# Shaping a nanobody interface against a CdiI immunity protein

The starting design was a 126-residue nanobody (VHH) that sat against a mostly helical surface of its target, a CdiI immunity protein domain-containing protein from Pseudomonadota. All structures and binding effects here were predicted by computation, and none is an experimental finding.

Target sequence: MLLTTNIDIMLEGTLNQDFDYITGAETIDDAIDIYTKELTTQDRQALKKEVLAFLSNDDDIIKFEFKSRYVNYFSPEDGKGLLLRVLEGIEKAEQDK

Starting design: EVQLVESGGGLVQPGGSLRLSCAASGRTSSIKAMAWYRQAPGKGRELVAGIYKYVPPDYADSVKGRFTISRDNAKNTLYLQMNSLRPEDTAVYYCVAATTISAGFNPYDPSNYDYWGQGTLVTVSS

A model of the two together, with the target as the first chain:
């Protein structure tokens, strides 16, 4: 069973179709960077753990689980790429002070 | 820029094995994902296996359990170990790399990879 509490908060609360108004970013890629940078260290690590666990599944499982949770916000085909991009944002934030 | 050079293709009997290598050079620190694609005669390009930072590799259903992708970061070399080869594995195999993973990145879409090797032919025939 996947634990997705922090992924849900991110995707449903901030990186939804209003992300530009919420974050001030023009692209979802920039919004991801803003979101991950503004997390506390604790929340960033919790999100990272959830994303890694989600992505450790086979592609068919990733697509199915992403669709079941976020289809109202994202295409199921976008889930793997989106979550990989979130890891990039987390890594970038971890390297900044 | 990134250059990719494949090697290790050839003629092999069904049930045999081959190991493909892909030497990456140039701005290799900019590579975010690498993969092996293949194109059989008269068919489109398809993902065989993909490898990413931090997460396990992907495999096409048709090759799971038979092929293993790996990467030696110190040597900037991508490998594909192909075991239990079948005639339907006959194709030109391409080493590919992406230097950008956007939120819309799709590993199964060849347009998402900005660097392509010249390809190496694998023929599986009795």
């Amino acid at each position: 069973m996947l634990l997705t509490t922090n992924i849900d908060i991110m995707l449903e609360g901030t990186l939804n179709q209003d992300f530009d108004y919420i974050t001030g970013a023009e692209t979802i890629d920039d919004a991801i960077d803003i979101y991950t940078k503004e997390l506390t260290t604790q929340d960033r690590q919790a999100l990272k753990k959830e994303v890694l666990a989600f992505l450790s599944n086979d592609d068919d499982i990733i697509k199915f689980e992403f669709k079941s949770r976020y289809v109202n916000y994202f295409s199921p085909e976008d889930g793997k790429g989106l979550l990989l991009r979130v890891l990039e944002g987390i890594e970038k934030a971890e390297q900044d002070k | 820029e990134v250059q990719l050079v494949e090697s290790g293709g050839g003629l092999v009997q069904p049930g045999g094995s081959l190991r493909l290598s892909c030497a990456a050079s140039g701005r290799t620190s900019s590579i975010k994902a690498m993969a092996w694609y293949r194109q059989a005669p008269g068919k489109g390009r398809e993902l065989v296996a993909g490898i990413y930072k931090y997460v396990p590799p992907d495999y096409a259903d048709s090759v799971k359990g038979r092929f293993t992708i790996s990467r030696d970061n110190a040597k900037n070399t991508l490998y594909l170990q192909m075991n239990s080869l079948r005639p339907e594995d006959t194709a030109v195999y391409y080493c590919v790399a992406a230097t950008t993973i956007s939120a819309g990145f799709n590993p199964y879409d060849p347009s998402n990879y900005d660097y392509w090797g010249q390809g190496t032919l694998v023929t599986v025939s009795s």

Numbering runs sequentially along each chain and follows no antibody scheme. Residues belong to the binder unless labelled as the target's.

In CDR2, Tyr52 and Val55 lay against target Leu84 and Leu55, respectively, while Lys53 and Tyr54 engaged target Glu91. Lys32 of CDR1 paired with target Glu88. In CDR3, Ala103 made backbone hydrogen bonds to target Asp29 and Leu82, and Tyr108 hydrogen-bonded to target Asp59. Each design was built on, and compared with, the best one so far, called the parent sequence.

## CDR3 and position 58 of CDR2

The first design, p.Asn112Asp, changed a CDR3 residue with no stable target contact. Following this substitution, the binder was predicted to hold the target about as tightly as the parent sequence, which stayed in place. Asp112 found no partner either, which probably explained the indifference to its charge.

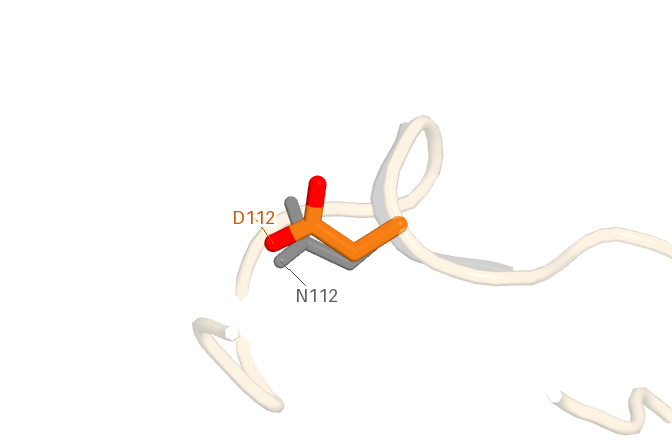
The p.Asn112Asp site, with the old side chain gray and the new one orange; target residues, blue in close-ups, were too distant to draw. Throughout, dashed lines are the polar contacts of just the one model drawn; the discussion ignores those that don't recur across predictions.

Next came p.Gly104His + p.Asn112Asp, where neither original residue engaged the target consistently. My read of the prediction was no real difference in affinity, and the pair was not kept. His104 formed a hydrogen bond to target Asp78, perhaps worth little more than the bonds to water it replaced.

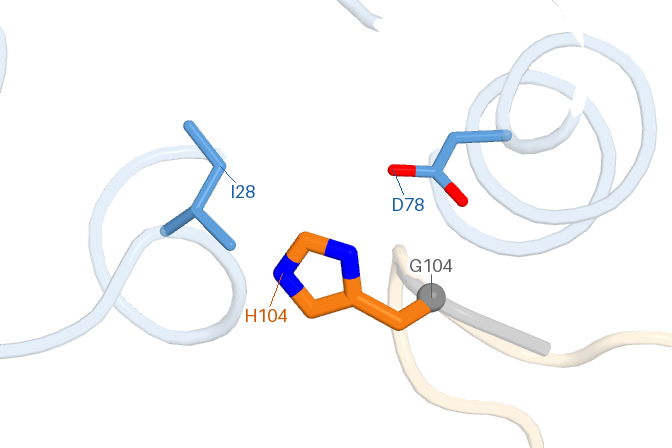
The p.Gly104His substitution beside target Ile28 and Asp78.

In p.Asp58Ser + p.Asn112Asp, the outgoing Asp58 had formed a salt bridge with target Lys80 while lying close to the like charge of target Asp59. The pair strengthened the modelled interaction and became the parent sequence. Ser58 hydrogen-bonded to both of those target residues, and Phe105 settled against target Gly81. Since p.Asn112Asp alone had been neutral, the likely cause was serine relieving repulsion while keeping a polar link.

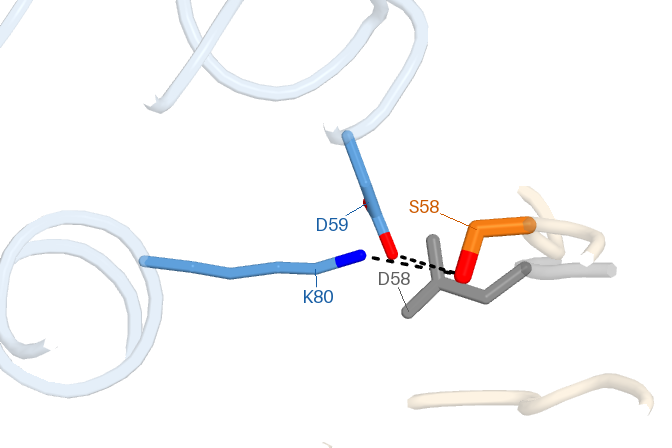
The p.Asp58Ser substitution with target Asp59 and Lys80.

The p.Phe105Tyr design added a hydroxyl to the ring resting on target Gly81. This variant was expected to show stronger binding than the parent sequence and was carried forward. Tyr105 covered target Leu84 as well as Gly81, and the Ile101 backbone gained a hydrogen bond to target Arg85. The hydroxyl had no evident partner, so better seating of the loop seemed the plausible reason.

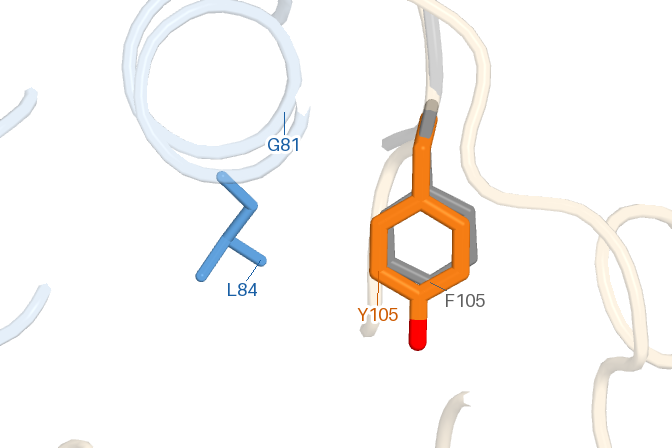
The p.Phe105Tyr substitution with target Gly81 and Leu84.

With p.Tyr105Asn, a short amide replaced the ring lying across target Gly81 and Leu84. Relative to the parent sequence, computed binding deteriorated sharply, and tyrosine stayed. Asn105 made no lasting contact, and a new hydrogen bond from Ser102 to target Asp29 did not compensate. Glycine leaves a flat patch on a helix, which an aromatic ring probably covered far better.

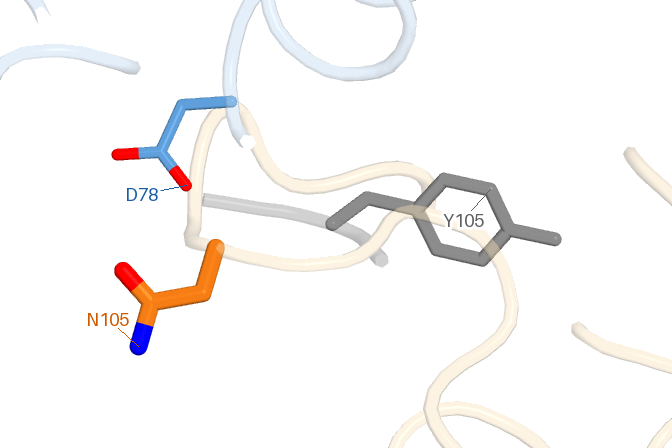
The p.Tyr105Asn site near target Asp78, with the old binder overlaid on the new pose.

The p.Gly104His substitution was then tried alone, at a glycine that only grazed target Asp78. The resulting binder was predicted to bind about as tightly as the parent sequence and was not adopted. His104 again hydrogen-bonded to target Asp78, suggesting that an added polar contact need not bring a net gain.

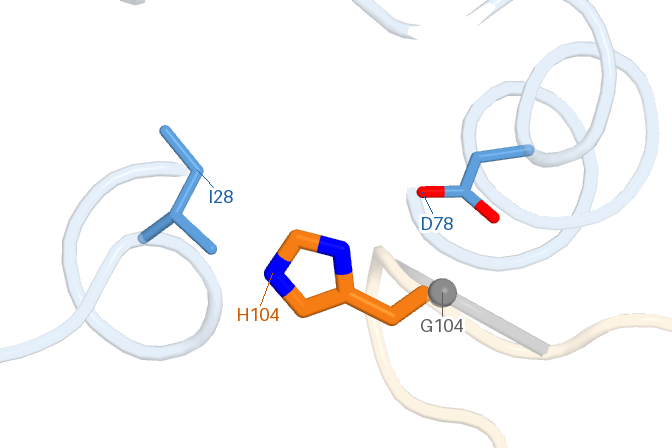
The lone p.Gly104His substitution with target Ile28 and Asp78.

The p.Pro56Ala + p.Ala103Arg + p.Tyr105Lys design altered residues touching target Ser56 (Pro56), target Ile28, Asp29 and Leu82 (Ala103), and target Gly81 and Leu84 (Tyr105). I read the prediction as a large loss in affinity, and the design was dropped. No reliable bound arrangement emerged. Crowding at 103 and removal of the ring at 105 were plausible causes, but could not be separated.

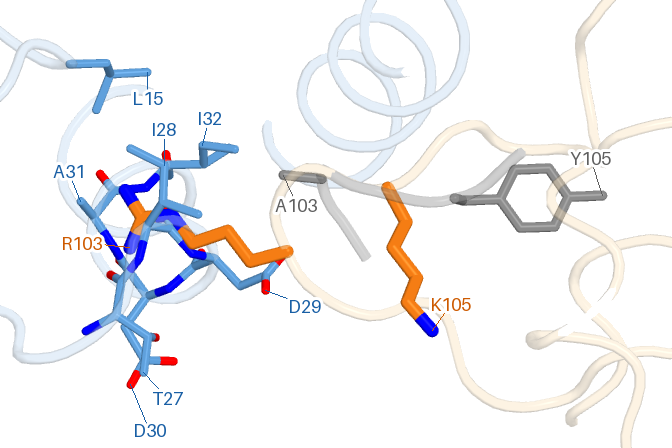
The p.Ala103Arg + p.Tyr105Lys substitutions overlaid on the earlier pose, near target residues including Ile28, Asp29 and Ile32.

In p.Ser58Glu + p.Pro107Leu, the serine had hydrogen-bonded to target Asp59 and Lys80, and the proline had brushed that lysine. The pair greatly weakened the modelled interaction and was discarded. Glu58 put negative charge back beside target Asp59, Tyr108 lost its hydrogen bond to that aspartate, and Leu107 made no stable contact. Repulsion fitted the earlier result at 58, although losing proline's rigidity might also have mattered.

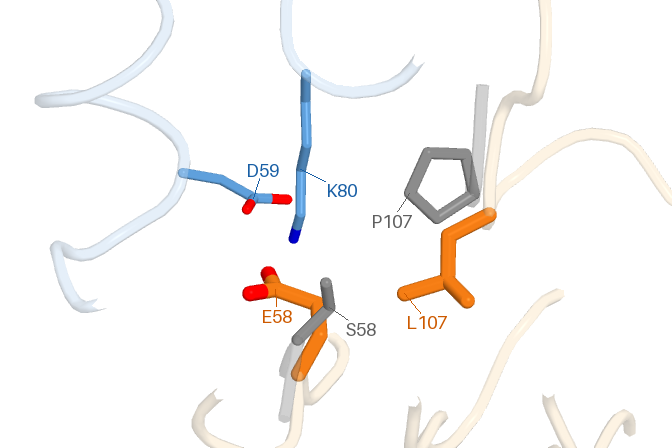
The p.Ser58Glu + p.Pro107Leu substitutions with target Asp59 and Lys80.

## The target's leucine patch and the neighbouring CDR3 contacts

The next design was p.Tyr52Trp + p.Ser102Thr + p.Gly104His. Tyr52 had rested on target Leu84 and Glu88, Ser102 had skimmed target Asp29, Gly81 and Arg85, and Gly104 had grazed target Asp78. The variant was expected to bind more strongly and became the parent sequence.

Trp52 lay against target Lys80 and Leu84, Thr102 remained peripheral, and His104 bonded to target Asp78, while Ile101 lost its hydrogen bond to target Arg85. The larger indole might have covered the leucine and the lysine's aliphatic stem better. Histidine alone had been neutral, but neither of the other substitutions was isolated, so the gain belonged to the set.

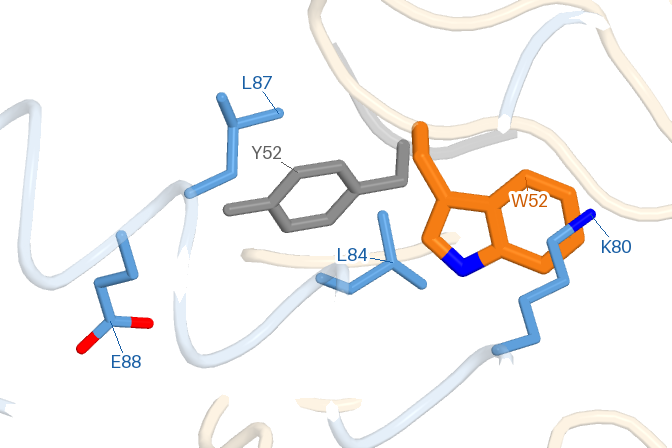
The p.Tyr52Trp substitution among target Lys80, Leu84, Leu87 and Glu88.

The p.Val55Thr + p.His104Gly + p.Tyr108Asp design changed the valine on target Leu55 and Leu84, the histidine bonded to target Asp78, and the tyrosine bonded to target Asp59. Computed binding fell steeply, and the parent sequence stood. Thr55 kept only target Leu55, Gly104 lost the hydrogen bond, and Asp108 disengaged. Polarity among the leucines and an acid replacing the partner of an aspartate were both credible causes.

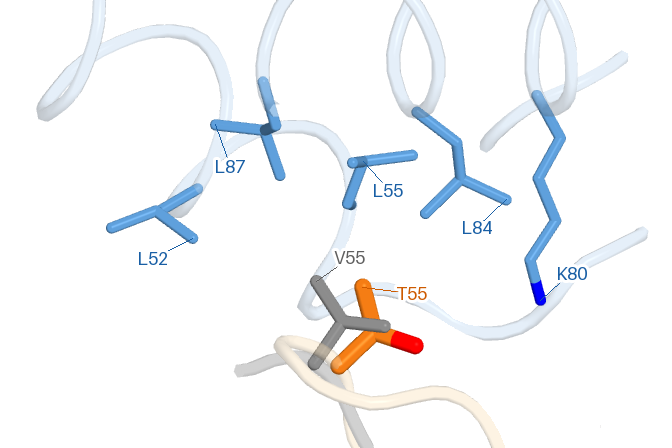
The p.Val55Thr substitution with target Leu52, Leu55, Lys80, Leu84 and Leu87.

Of the residues replaced in p.Pro57Ala + p.Thr100Val + p.Thr102Leu, only Thr102 had touched the target, and lightly. Following these substitutions, the binder was predicted to bind less tightly and was set aside. Leu102 leaned on target Asp29, while Lys53 lost its salt bridge to target Glu91. A greasy side chain may have suited the carboxylate poorly, or the other changes may have reshaped the loops.

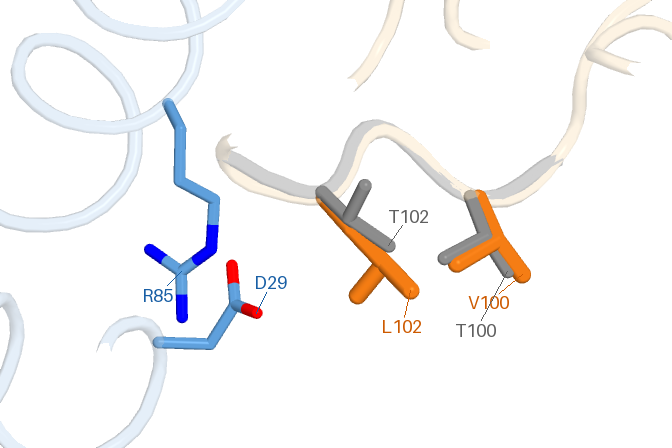
The p.Thr100Val + p.Thr102Leu substitutions with target Asp29 and Arg85.

The p.Val55Leu design lengthened the side chain nestled against target Leu55 and Leu84. My read was a probable loss in predicted affinity, so valine stayed. The new leucine touched the same target residues, and the contacts did not explain the result. Valine's compact, beta-branched shape may simply have fitted better.

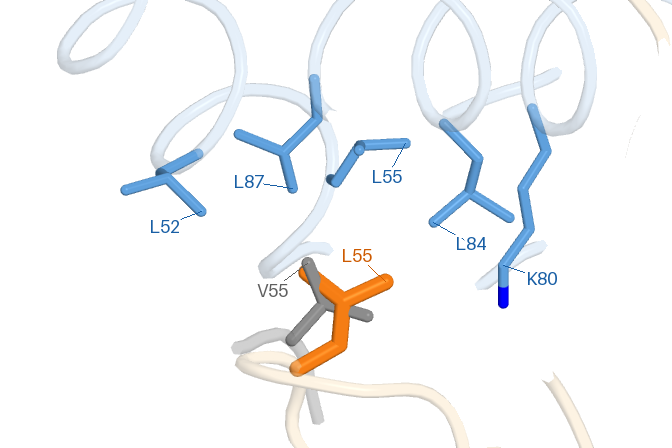
The p.Val55Leu substitution among target Leu52, Leu55, Lys80, Leu84 and Leu87.

## Around target Asp59, Gly81 and Ile28

The p.Ser58Asp design restored the starting residue where serine had hydrogen-bonded to target Asp59 and Lys80. It weakened the modelled interaction severely and was not kept. Binder Asp58 sat near the negative charges of target Asp58 and Asp59, without recovering its salt bridge, and His104 lost its bond to target Asp78. This single change supported repulsion as the trouble with acids here.

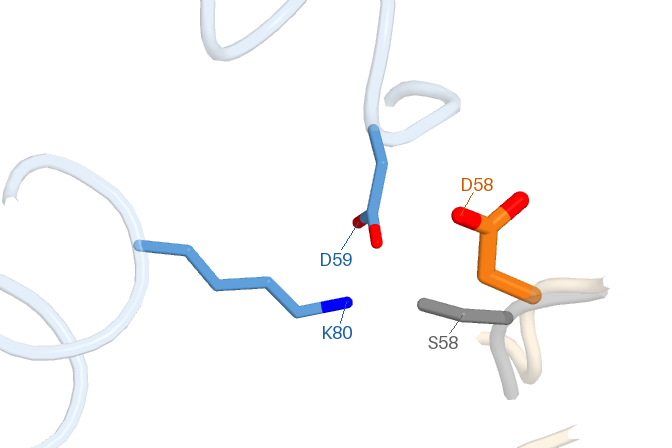
The p.Ser58Asp substitution beside target Asp59 and Lys80.

In p.His104Gly + p.Tyr105Phe + p.Pro110Glu, the histidine had bonded to target Asp78, the tyrosine had covered target Gly81 and Leu84, and the proline had no regular partner. The variant was expected to show much weaker binding and was dropped. Gly104 and Phe105 merely brushed target Asp78 and Gly81, respectively. This agreed with the earlier preference for tyrosine, though the other substitutions could have contributed by loosening CDR3.

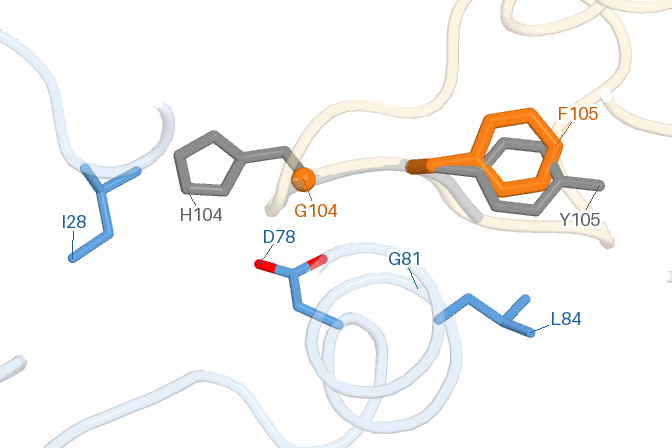
The p.His104Gly + p.Tyr105Phe substitutions with target Ile28, Asp78, Gly81 and Leu84.

Before p.Tyr54Ile + p.Ala103Gly, Tyr54 had lain on target Leu87 and hydrogen-bonded to target Glu91, while Ala103 had met target Ile28 and Asp29. Computed binding deteriorated greatly, leaving the parent sequence in place. Ile54 touched target Leu52 and Leu87 but could not supply the hydrogen bond. Gly103 kept its backbone bond to target Asp29 but lost target Ile28. Either loss could have been responsible.

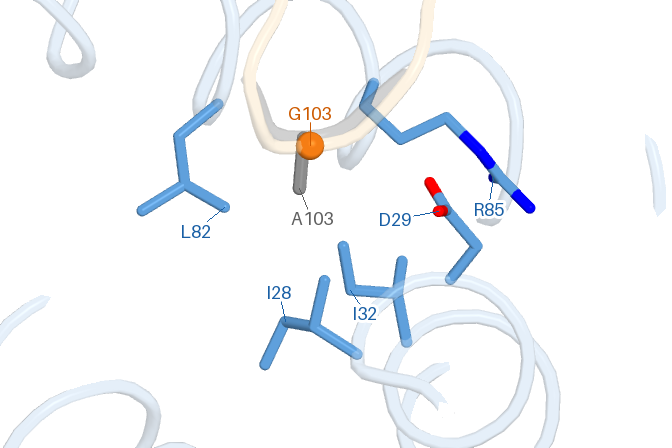
The p.Ala103Gly substitution with target Ile28, Asp29, Ile32, Leu82 and Arg85.

The p.Ala103Leu design enlarged that same alanine against target Ile28. The binder was predicted to hold the target far less tightly, so alanine stayed. Leu103 kept the existing contacts and reached target Phe74 and Leu82, yet Lys53 and Tyr54 lost their polar links to target Glu91. The bulk probably shifted the binder, gaining local packing at the expense of CDR2.

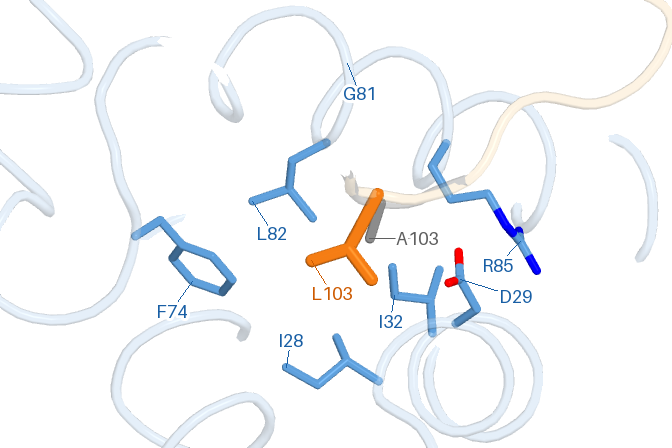
The p.Ala103Leu substitution among target residues including Ile28, Asp29, Phe74 and Leu82.

## CDR2 against the target's leucines

The p.Tyr54Leu + p.Val55Trp design replaced the tyrosine on target Leu87 and Glu91 and the valine on target Leu55 and Leu84. I read the prediction as a large drop in affinity, and the pair was discarded. The binder could not be placed with confidence, so overcrowding at 55 and the missing hydroxyl at 54 remained conjectures.

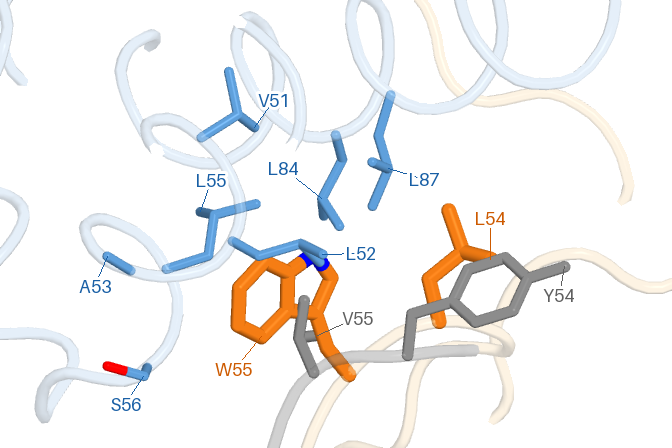
The p.Tyr54Leu + p.Val55Trp substitutions overlaid on the earlier pose, near target residues including Leu52, Leu55, Leu84 and Leu87.

The p.Trp52Glu + p.Val55Tyr + p.Ser58Asn design changed that valine again, along with the tryptophan on target Lys80 and Leu84 and the serine bridging target Asp59 and Lys80. It greatly weakened the modelled interaction and was not adopted. Glu52 formed a salt bridge with target Lys80 and Tyr55 extended to target Leu87, but Asn58 touched target Asp59 without hydrogen bonding. The new contacts apparently could not replace the indole's packing and the serine's bonds, though no single cause was isolated.

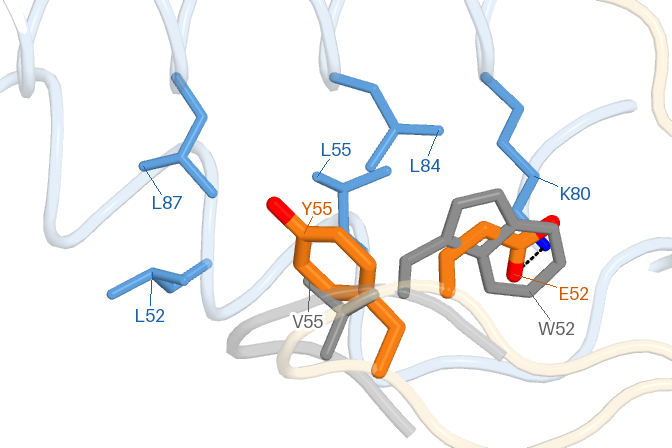
The p.Trp52Glu + p.Val55Tyr substitutions with target Leu52, Leu55, Lys80, Leu84 and Leu87.

## The whole interface

The best design carried p.Tyr52Trp + p.Asp58Ser + p.Ser102Thr + p.Gly104His + p.Phe105Tyr + p.Asn112Asp. It was predicted to bind far better than the starting design, with a confidently modelled interface.

Final sequence: EVQLVESGGGLVQPGGSLRLSCAASGRTSSIKAMAWYRQAPGKGRELVAGIWKYVPPSYADSVKGRFTISRDNAKNTLYLQMNSLRPEDTAVYYCVAATTITAHYNPYDPSDYDYWGQGTLVTVSS

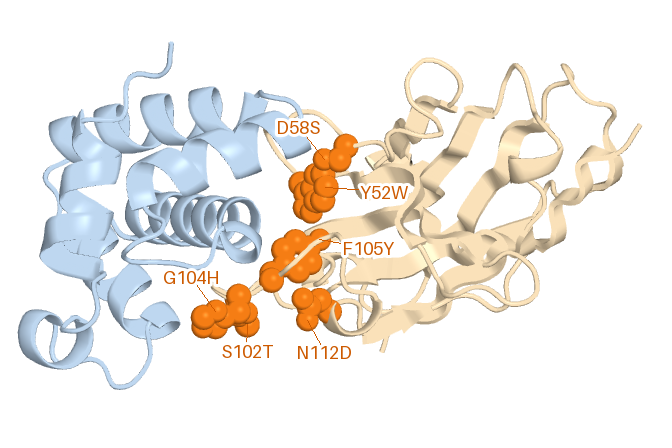
The final complex, with the target pale blue, the binder pale orange and side chains that differ from the start as orange spheres.

The predictions favored aromatic cover around target Gly81 and Leu84: tyrosine at binder position 105 and, less certainly, tryptophan at 52. They favored a small, neutral hydrogen-bonding serine at 58, between target Asp59 and Lys80, and compact hydrophobic residues at 55 (valine) and 103 (alanine). The best design also retained Lys32, Lys53, Tyr54 and Tyr108 as partners for target Glu88, Glu91 and Asp59, although none was tested alone. His104 and Asp112 made little predicted difference by themselves.

The clearest things to avoid, by these predictions, were an acid at 58, loss of the ring at 105, and extra bulk at 55 or 103, even where a larger side chain touched more of the target.